User: The target is the Ig-like V-type domain of zebrafish Nectin 1b.

Target sequence: GDTVELKCLFINGKPPVKISQVTWQKLINGTKQNVAIANPALGVSVLTPFKDRVSFKHPAVRQRTPSSLEDTTIVFSSLRLSDEAAYICEYTTFPAGNRENMVNLT

Starting nanobody, numbered sequentially: QLQLVESGGGLVQAGGSMRLSCAASGSIYTYSGGWHRQAPGKQRELVAAIRGDDKYYDDSVKGRFTISRDNTKNTVYLQMNSLKVEDTAVYYCARQVYTLYASYDYWGQGTQVTVSS

This is the structural model for those sequences.
């Protein structure tokens, strides 16, 4: 029943890149399960079975700008033991590349 | 499943022009398109990229190459003008395709561009 935040911050470099998409994933036995996705062109999605239990902390994520995706911290509500895992926050960037952060939920 | 097919490569004289095409088969989603090249003995390098109205060019090709797209044909183009012998390479098209469910990277098989002096 508890809540927890999984933090993900993107720190731009020089030259700066633009965020195309942020993908949160749960790592299960070496495979990845998508949890939530934010895309400035497409909006946001929280996927089953995390719908109704996971949300983006900052409502600015819905503003559909690349800068609004620099903090895509998610909040789990109604925690289950099965939620304990490593989670990946992957940034897909333009003109090319990606970056991953890993956050454990224990 | 998306497949990328490059066309338009071949032999051209220095100072000449050539247009590469990268046609995608399958569904169209939001994507960024790109062209990379790999010369013999060198690492593959990004040449140009396009996402919506945003364009990127490597400094070595600025002013000579133009990336564009035609979404009705699901095709990304690279117009190469004022070609130099140093532009000789295998050119690969690429796409990052993203949806609210996943993101995917796709690559073409490559097309040879040879610029003769």
């Amino acid at each position: 029943g508890d809540t927890v935040e999984l933090k993900c911050l993107f720190i731009n470099g020089k030259p700066p890149v633009k965020i195309s998409q942020v993908t949160w994933q749960k790592l299960i036995n070496g495979t990845k399960q998508n949890v939530a996705i934010a895309n400035p062109a497409l909006g946001v999605s929280v996927l089953t079975p995390f719908k109704d239990r996971v949300s983006f902390k900052h409502p600015a994520v819905r503003q559909r700008t690349p800068s609004s995706l620099e903090d895509t911290t998610i909040v789990f509500s109604s925690l289950r033991l099965s939620d304990e895992a490593a989670y990946i926050c992957e940034y897909t960037t333009f003109p090319a590349g990606n970056r991953e952060n890993m956050v454990n939920l224990t | 499943q998306l497949q990328l097919v490059e066309s338009g490569g071949g032999l051209v004289q220095a100072g000449g022009s050539m247009r590469l095409s990268c046609a995608a088969s399958g569904s169209i989603y939001t994507y960024s398109g790109g062209w990379h090249r790999q010369a013999p003995g060198k690492q593959r390098e990004l040449v140009a990229a396009i996402r919506g109205d945003d364009k990127y060019y490597d400094d070595s090709v600025k002013g000579r190459f133009t990336i564009s797209r035609d979404n009705t044909k699901n095709t990304v183009y690279l117009q190469m003008n004022s070609l130099k012998v140093e532009d000789t390479a295998v050119y690969y098209c690429a796409r990052q395709v993203y949806t609210l469910y996943a993101s995917y990277d796709y690559w073409g098989q490559g097309t040879q561009v040879t610029v003769s002096s």

Expert: All structures and binding effects here are computed, not measured.

User: Binder L100, in CDR3, rests against target L42, V44 and S45. Does L100Y push affinity up or down?

Expert: Down, the prediction says. No reliable binding arrangement emerges, so the new contacts are unknown. Tyrosine may be too bulky for this largely nonpolar patch.

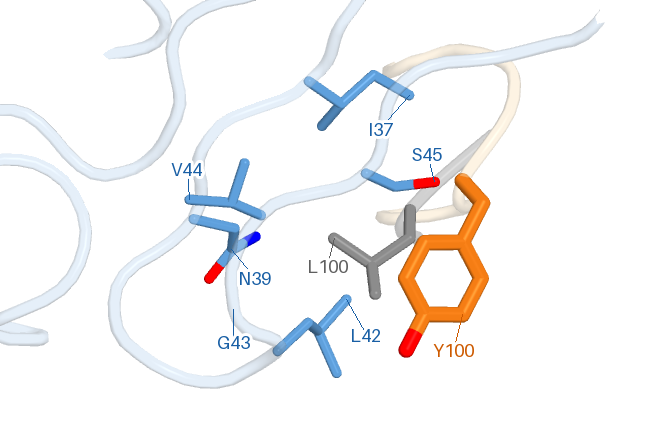
L100Y near target L42, V44 and S45, with the old side chain gray, the new orange and target residues blue. The close-ups each come from a single predicted structure, whose polar contacts are dashed; only those that persist from model to model count as bonds in the text.

User: How would you classify the effect of L100A, at that same patch?

Expert: Predicted binding is greatly decreased, with no convincing placement on the target. Alanine is probably too short to cover what leucine covers.

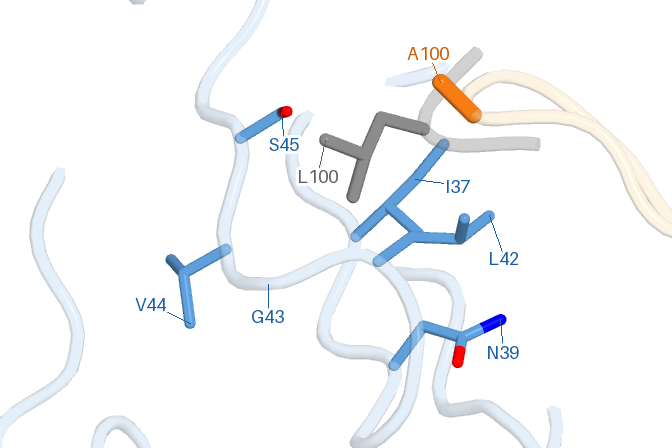
L100A beside target L42, V44 and S45.

User: Binder D54, in CDR2, lies against target K18 and F94, forming a salt bridge with the lysine. Assuming D54Q, is binding predicted to drop?

Expert: Yes, sharply. The complex is uncertain, but neutral glutamine cannot form a salt bridge, suggesting that the charge matters.

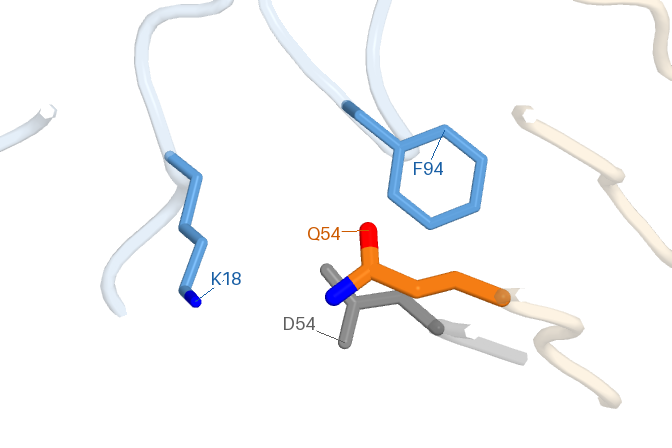
D54Q beside target K18 and F94.

User: Does L100E, replacing the leucine on target L42, V44 and S45, enhance binding?

Expert: No, it reduces predicted binding and leaves the arrangement unsettled. Burying a charge against nonpolar side chains is probably costly.

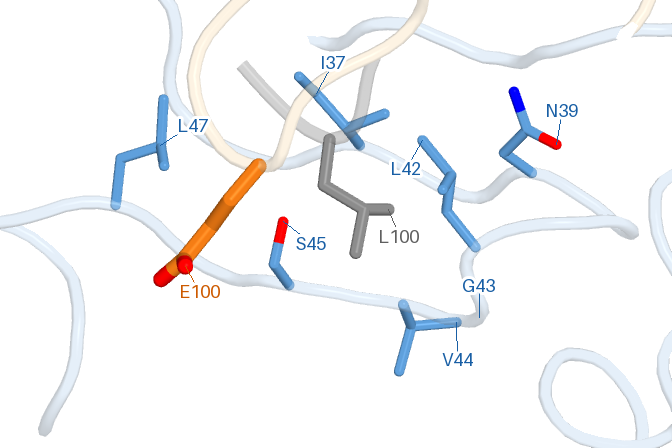
L100E beside target L42, V44 and S45.

User: Binder R51, in CDR2, hydrogen-bonds to target S20 and touches F94, close to the target's likewise positive K18. Which way does R51G move affinity?

Expert: Down, as modelled, with no dependable structure. Glycine removes the repulsion, but losing the hydrogen bond and packing may outweigh that.

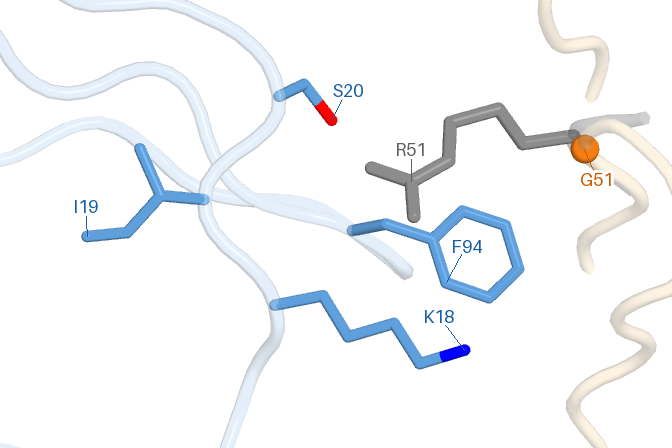
R51G beside target K18, S20 and F94.

User: Binder L100 covers the target's L42 patch, while binder S103 grazes target Q21, T23 and T92. Classify the effect of L100N/S103G.

Expert: Computed binding is greatly decreased, and the contacts are unresolved. Polar asparagine may suit the patch poorly and glycine may loosen CDR3, but their effects cannot be separated.

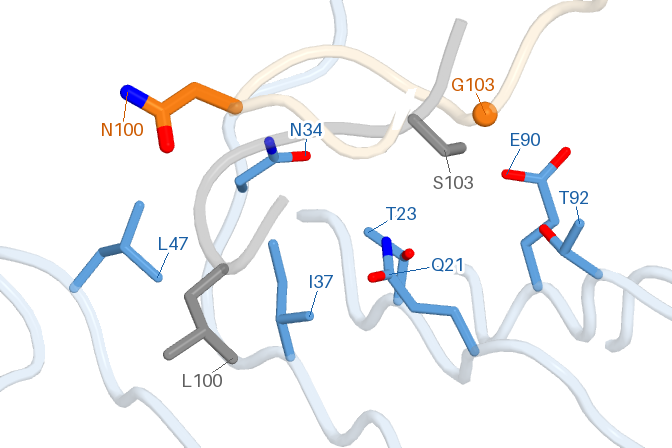
L100N/S103G laid onto the earlier design's pose, near target Q21, T23, I37 and T92.

User: Suppose R51Y replaces the arginine contacting target S20 and F94. Is binding predicted to drop?

Expert: Yes, and no clear binding mode appears. A rigid ring may be unable to reproduce the hydrogen bond to target S20.

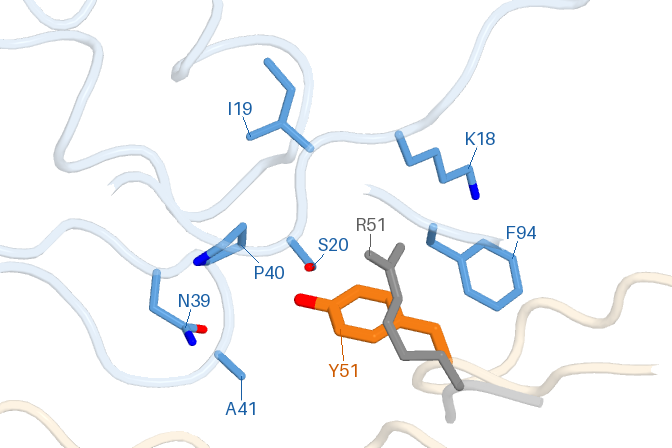
R51Y beside target K18, S20 and F94.

User: Binder T30, in CDR1, skims target A41 and L42, and binder A49, in CDR2, sits against target F94 and P95. Does T30I/A49Y enhance binding?

Expert: No, predicted binding is much weaker, without a trustworthy complex. Tyrosine may overcrowd alanine's space, though T30I could contribute.

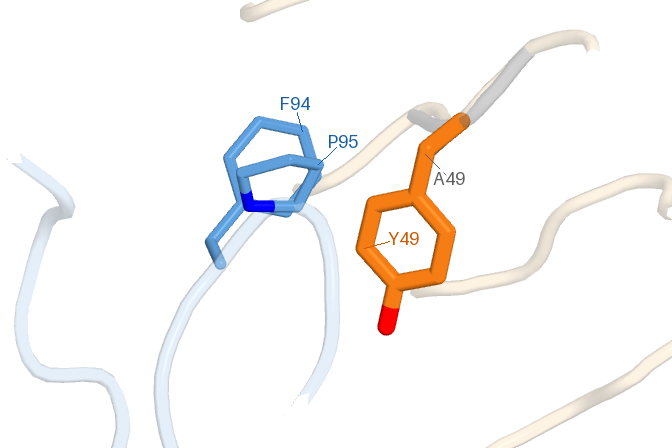
A49Y laid onto the earlier design's pose, near target F94 and P95.

User: What about R51E, at the arginine beside target K18, S20 and F94: up or down?

Expert: Up, by a large predicted margin. Glutamate keeps the target S20 hydrogen bond and F94 contact and adds a salt bridge to K18, although binder A49 loses its packing on target P95. Turning repulsion into attraction likely explains the gain. This becomes the best design so far.

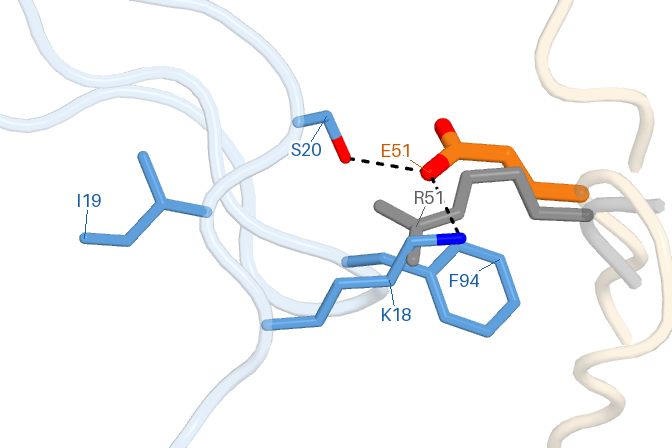
R51E beside target K18, S20 and F94.

User: With R51E carried forward, classify Y56L, which replaces a CDR2 tyrosine lying against target F94 and P95.

Expert: Predicted binding is decreased. Leucine retains target P95 but loses F94, suggesting that a broad ring spans the pair better.

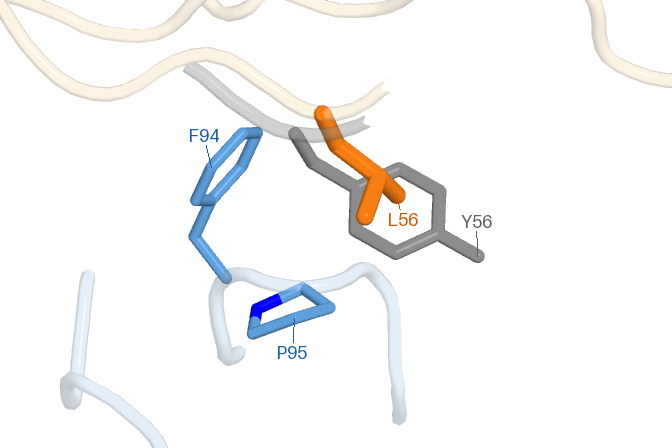
Y56L beside target F94 and P95.

User: Binder I50, in CDR2, only brushes target F94. Is binding expected to drop with I50F?

Expert: Yes, steeply. Phenylalanine also just brushes it, while binder E51 gains packing on target K18 and binder T30 loses it on target L42. These shifts do not clearly explain so large a loss.

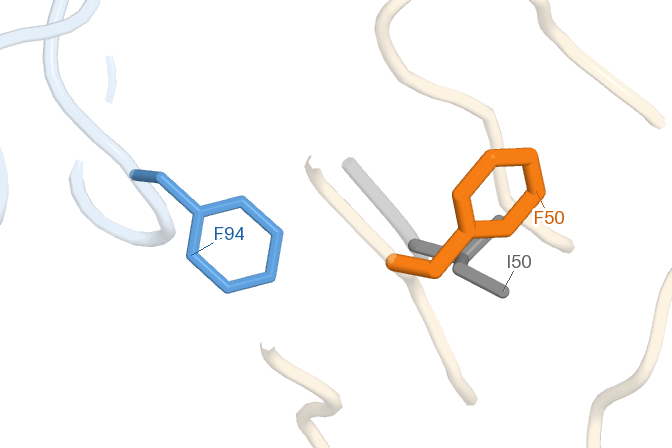
I50F beside target F94.

User: Binder Y101, in CDR3, leans on target L47 and makes a backbone hydrogen bond to target N34. Does Y101R enhance binding?

Expert: Yes, predicted binding improves. The backbone bond survives and the packing on target L47 disappears, so the contacts do not explain the gain. The best design so far now carries R51E/Y101R.

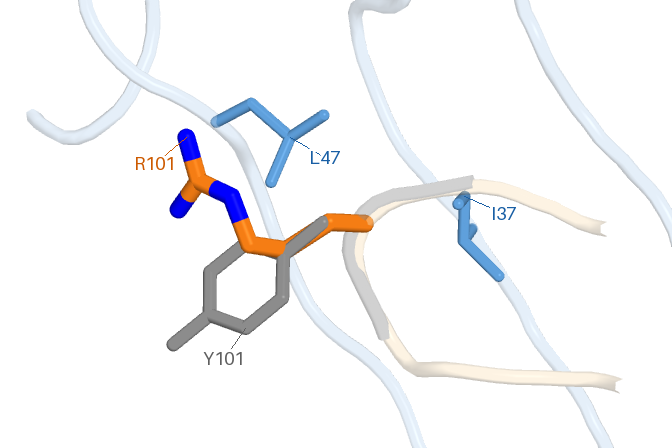
Y101R beside target I37 and L47.

User: Binder E51 engages target K18, S20 and F94. Does E51H send affinity up or down?

Expert: Far down, in the prediction. Histidine keeps only the target F94 contact, and the lost salt bridge and hydrogen bond are the likely cause.

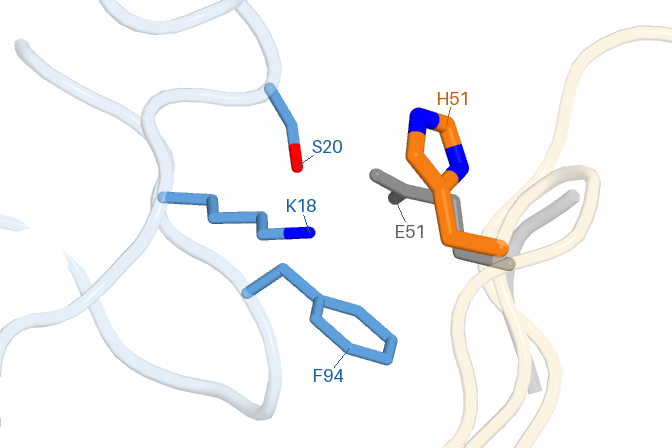
E51H beside target K18, S20 and F94.

User: Binder S32, in CDR1, hardly reaches target F94 and P95. How does S32V classify?

Expert: As a large decrease in computed binding. Valine does settle against target F94, so contacts alone give no explanation; perhaps its branched shape crowds its neighbours.

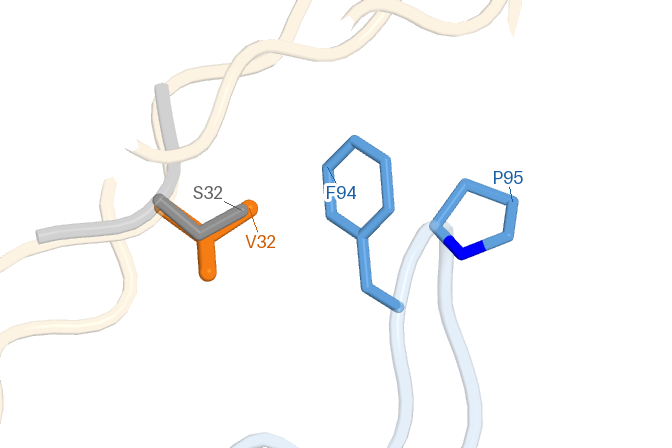
S32V beside target F94 and P95.

User: Binder Y98, in CDR3, lies across target S20, Q21 and T92. Assuming Y98I, is binding predicted to drop?

Expert: Yes, greatly. Isoleucine loses all three contacts and meets target L42 instead. A flat ring probably fits this strand surface better.

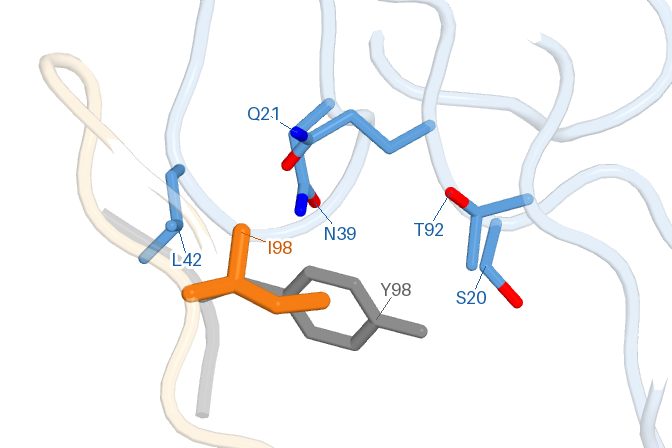
Y98I beside target S20, Q21, L42 and T92.

User: Y56F/Y98G changes that same tyrosine and the one on target F94 and P95. Does this mutant bind better?

Expert: No, it is predicted to bind far worse, with no credible placement. Removing the ring at binder position 98 is a plausible cause, though neither mutation is isolated.

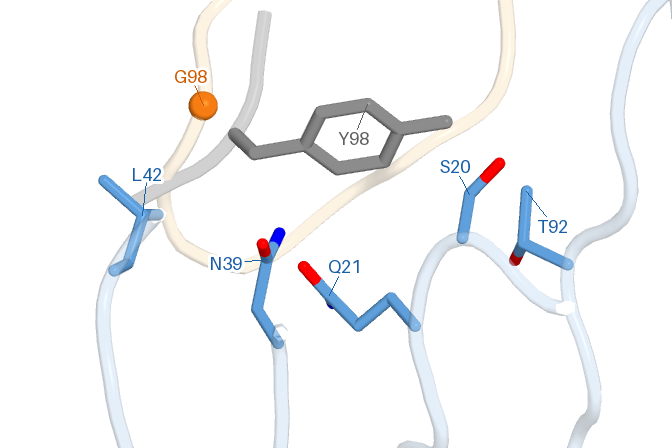
Y98G beside target S20, Q21 and T92.

User: Binder L100 covers target L42, V44 and S45, with a backbone hydrogen bond to the last, and binder A102 grazes target N34 and I37. Which way does L100I/A102Y push affinity?

Expert: Strongly down, as computed, leaving the geometry uncertain. Isoleucine's different branching, tyrosine's bulk or both may spoil the fit of CDR3.

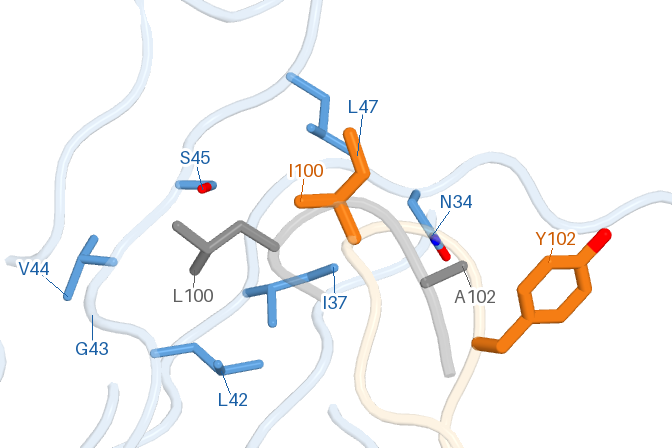
L100I/A102Y beside target N34, I37, L42, V44 and S45.

User: In CDR3, binder Q96 lightly touches target T92, as binder S103 does target Q21. Classify Q96K/S103L.

Expert: Predicted binding is increased. Both new side chains press against target T92, and their hydrocarbon portions probably cover it more fully, though neither can take sole credit. Both join the best design so far.

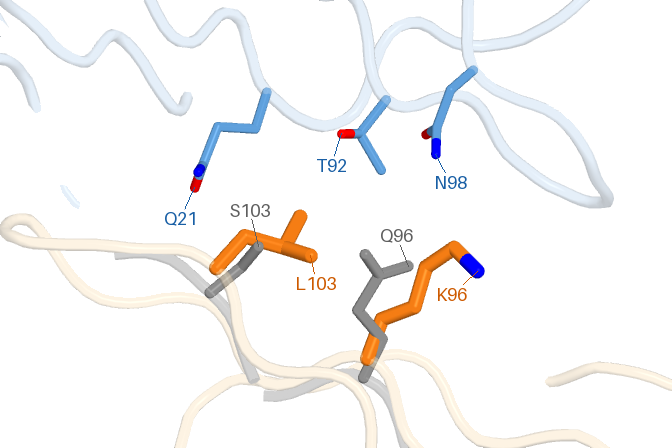
Q96K/S103L beside target Q21, T92 and N98.

User: Binder Y98 rests on target S20, Q21 and T92, while binder A102 skims target Q21, N34 and I37. Is binding predicted to drop with Y98F/A102S?

Expert: No, it is predicted to stay about level. Both positions keep their contacts, suggesting that the tyrosine hydroxyl adds little. These mutations are not carried forward.

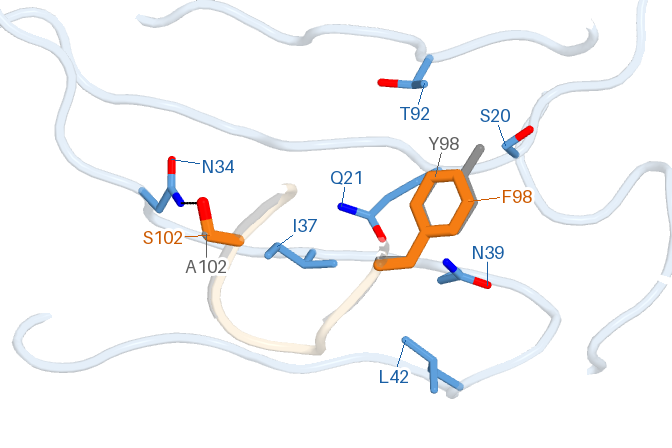
Y98F/A102S beside target S20, Q21, N34, I37 and T92.

User: Which design is best overall?

Expert: The R51E/Q96K/Y101R/S103L mutant, predicted to bind far better than the start through a confidently modelled interface.

Its sequence: QLQLVESGGGLVQAGGSMRLSCAASGSIYTYSGGWHRQAPGKQRELVAAIEGDDKYYDDSVKGRFTISRDNTKNTVYLQMNSLKVEDTAVYYCARKVYTLRALYDYWGQGTQVTVSS

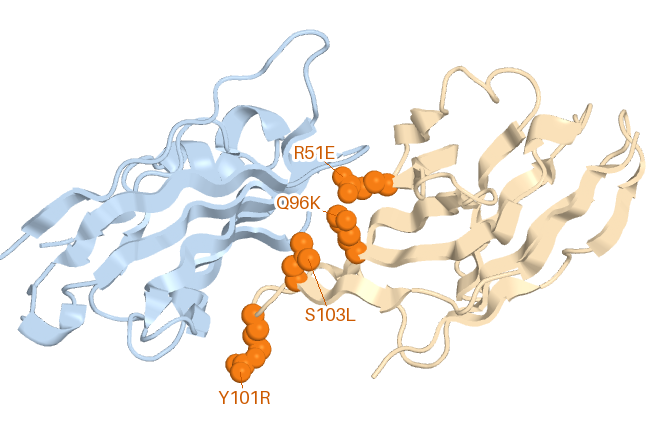
The final complex, with the target pale blue, the binder pale orange and the side chains changed by R51E/Q96K/Y101R/S103L as orange spheres.

User: What does this target want from a binder?

Expert: The predictions favor acidic side chains at binder positions 51 and 54, both pairing with target K18, with glutamate 51 also hydrogen-bonding to target S20. Around target F94 and P95, they favor a small residue at binder position 49 and an aromatic ring at 56, alongside framework L46.

In CDR3, they favor a ring at 98 over target S20, Q21 and T92, leucine at 100 on target L42, V44 and S45, and lysine 96 together with leucine 103 against target T92. Binder position 101 bonds through its backbone to target N34, with arginine preferred to tyrosine.

They argue against losing either negative charge near target K18, replacing binder L100, removing the rings at binder positions 56 and 98, or enlarging binder S32 and I50, however marginal their contacts look.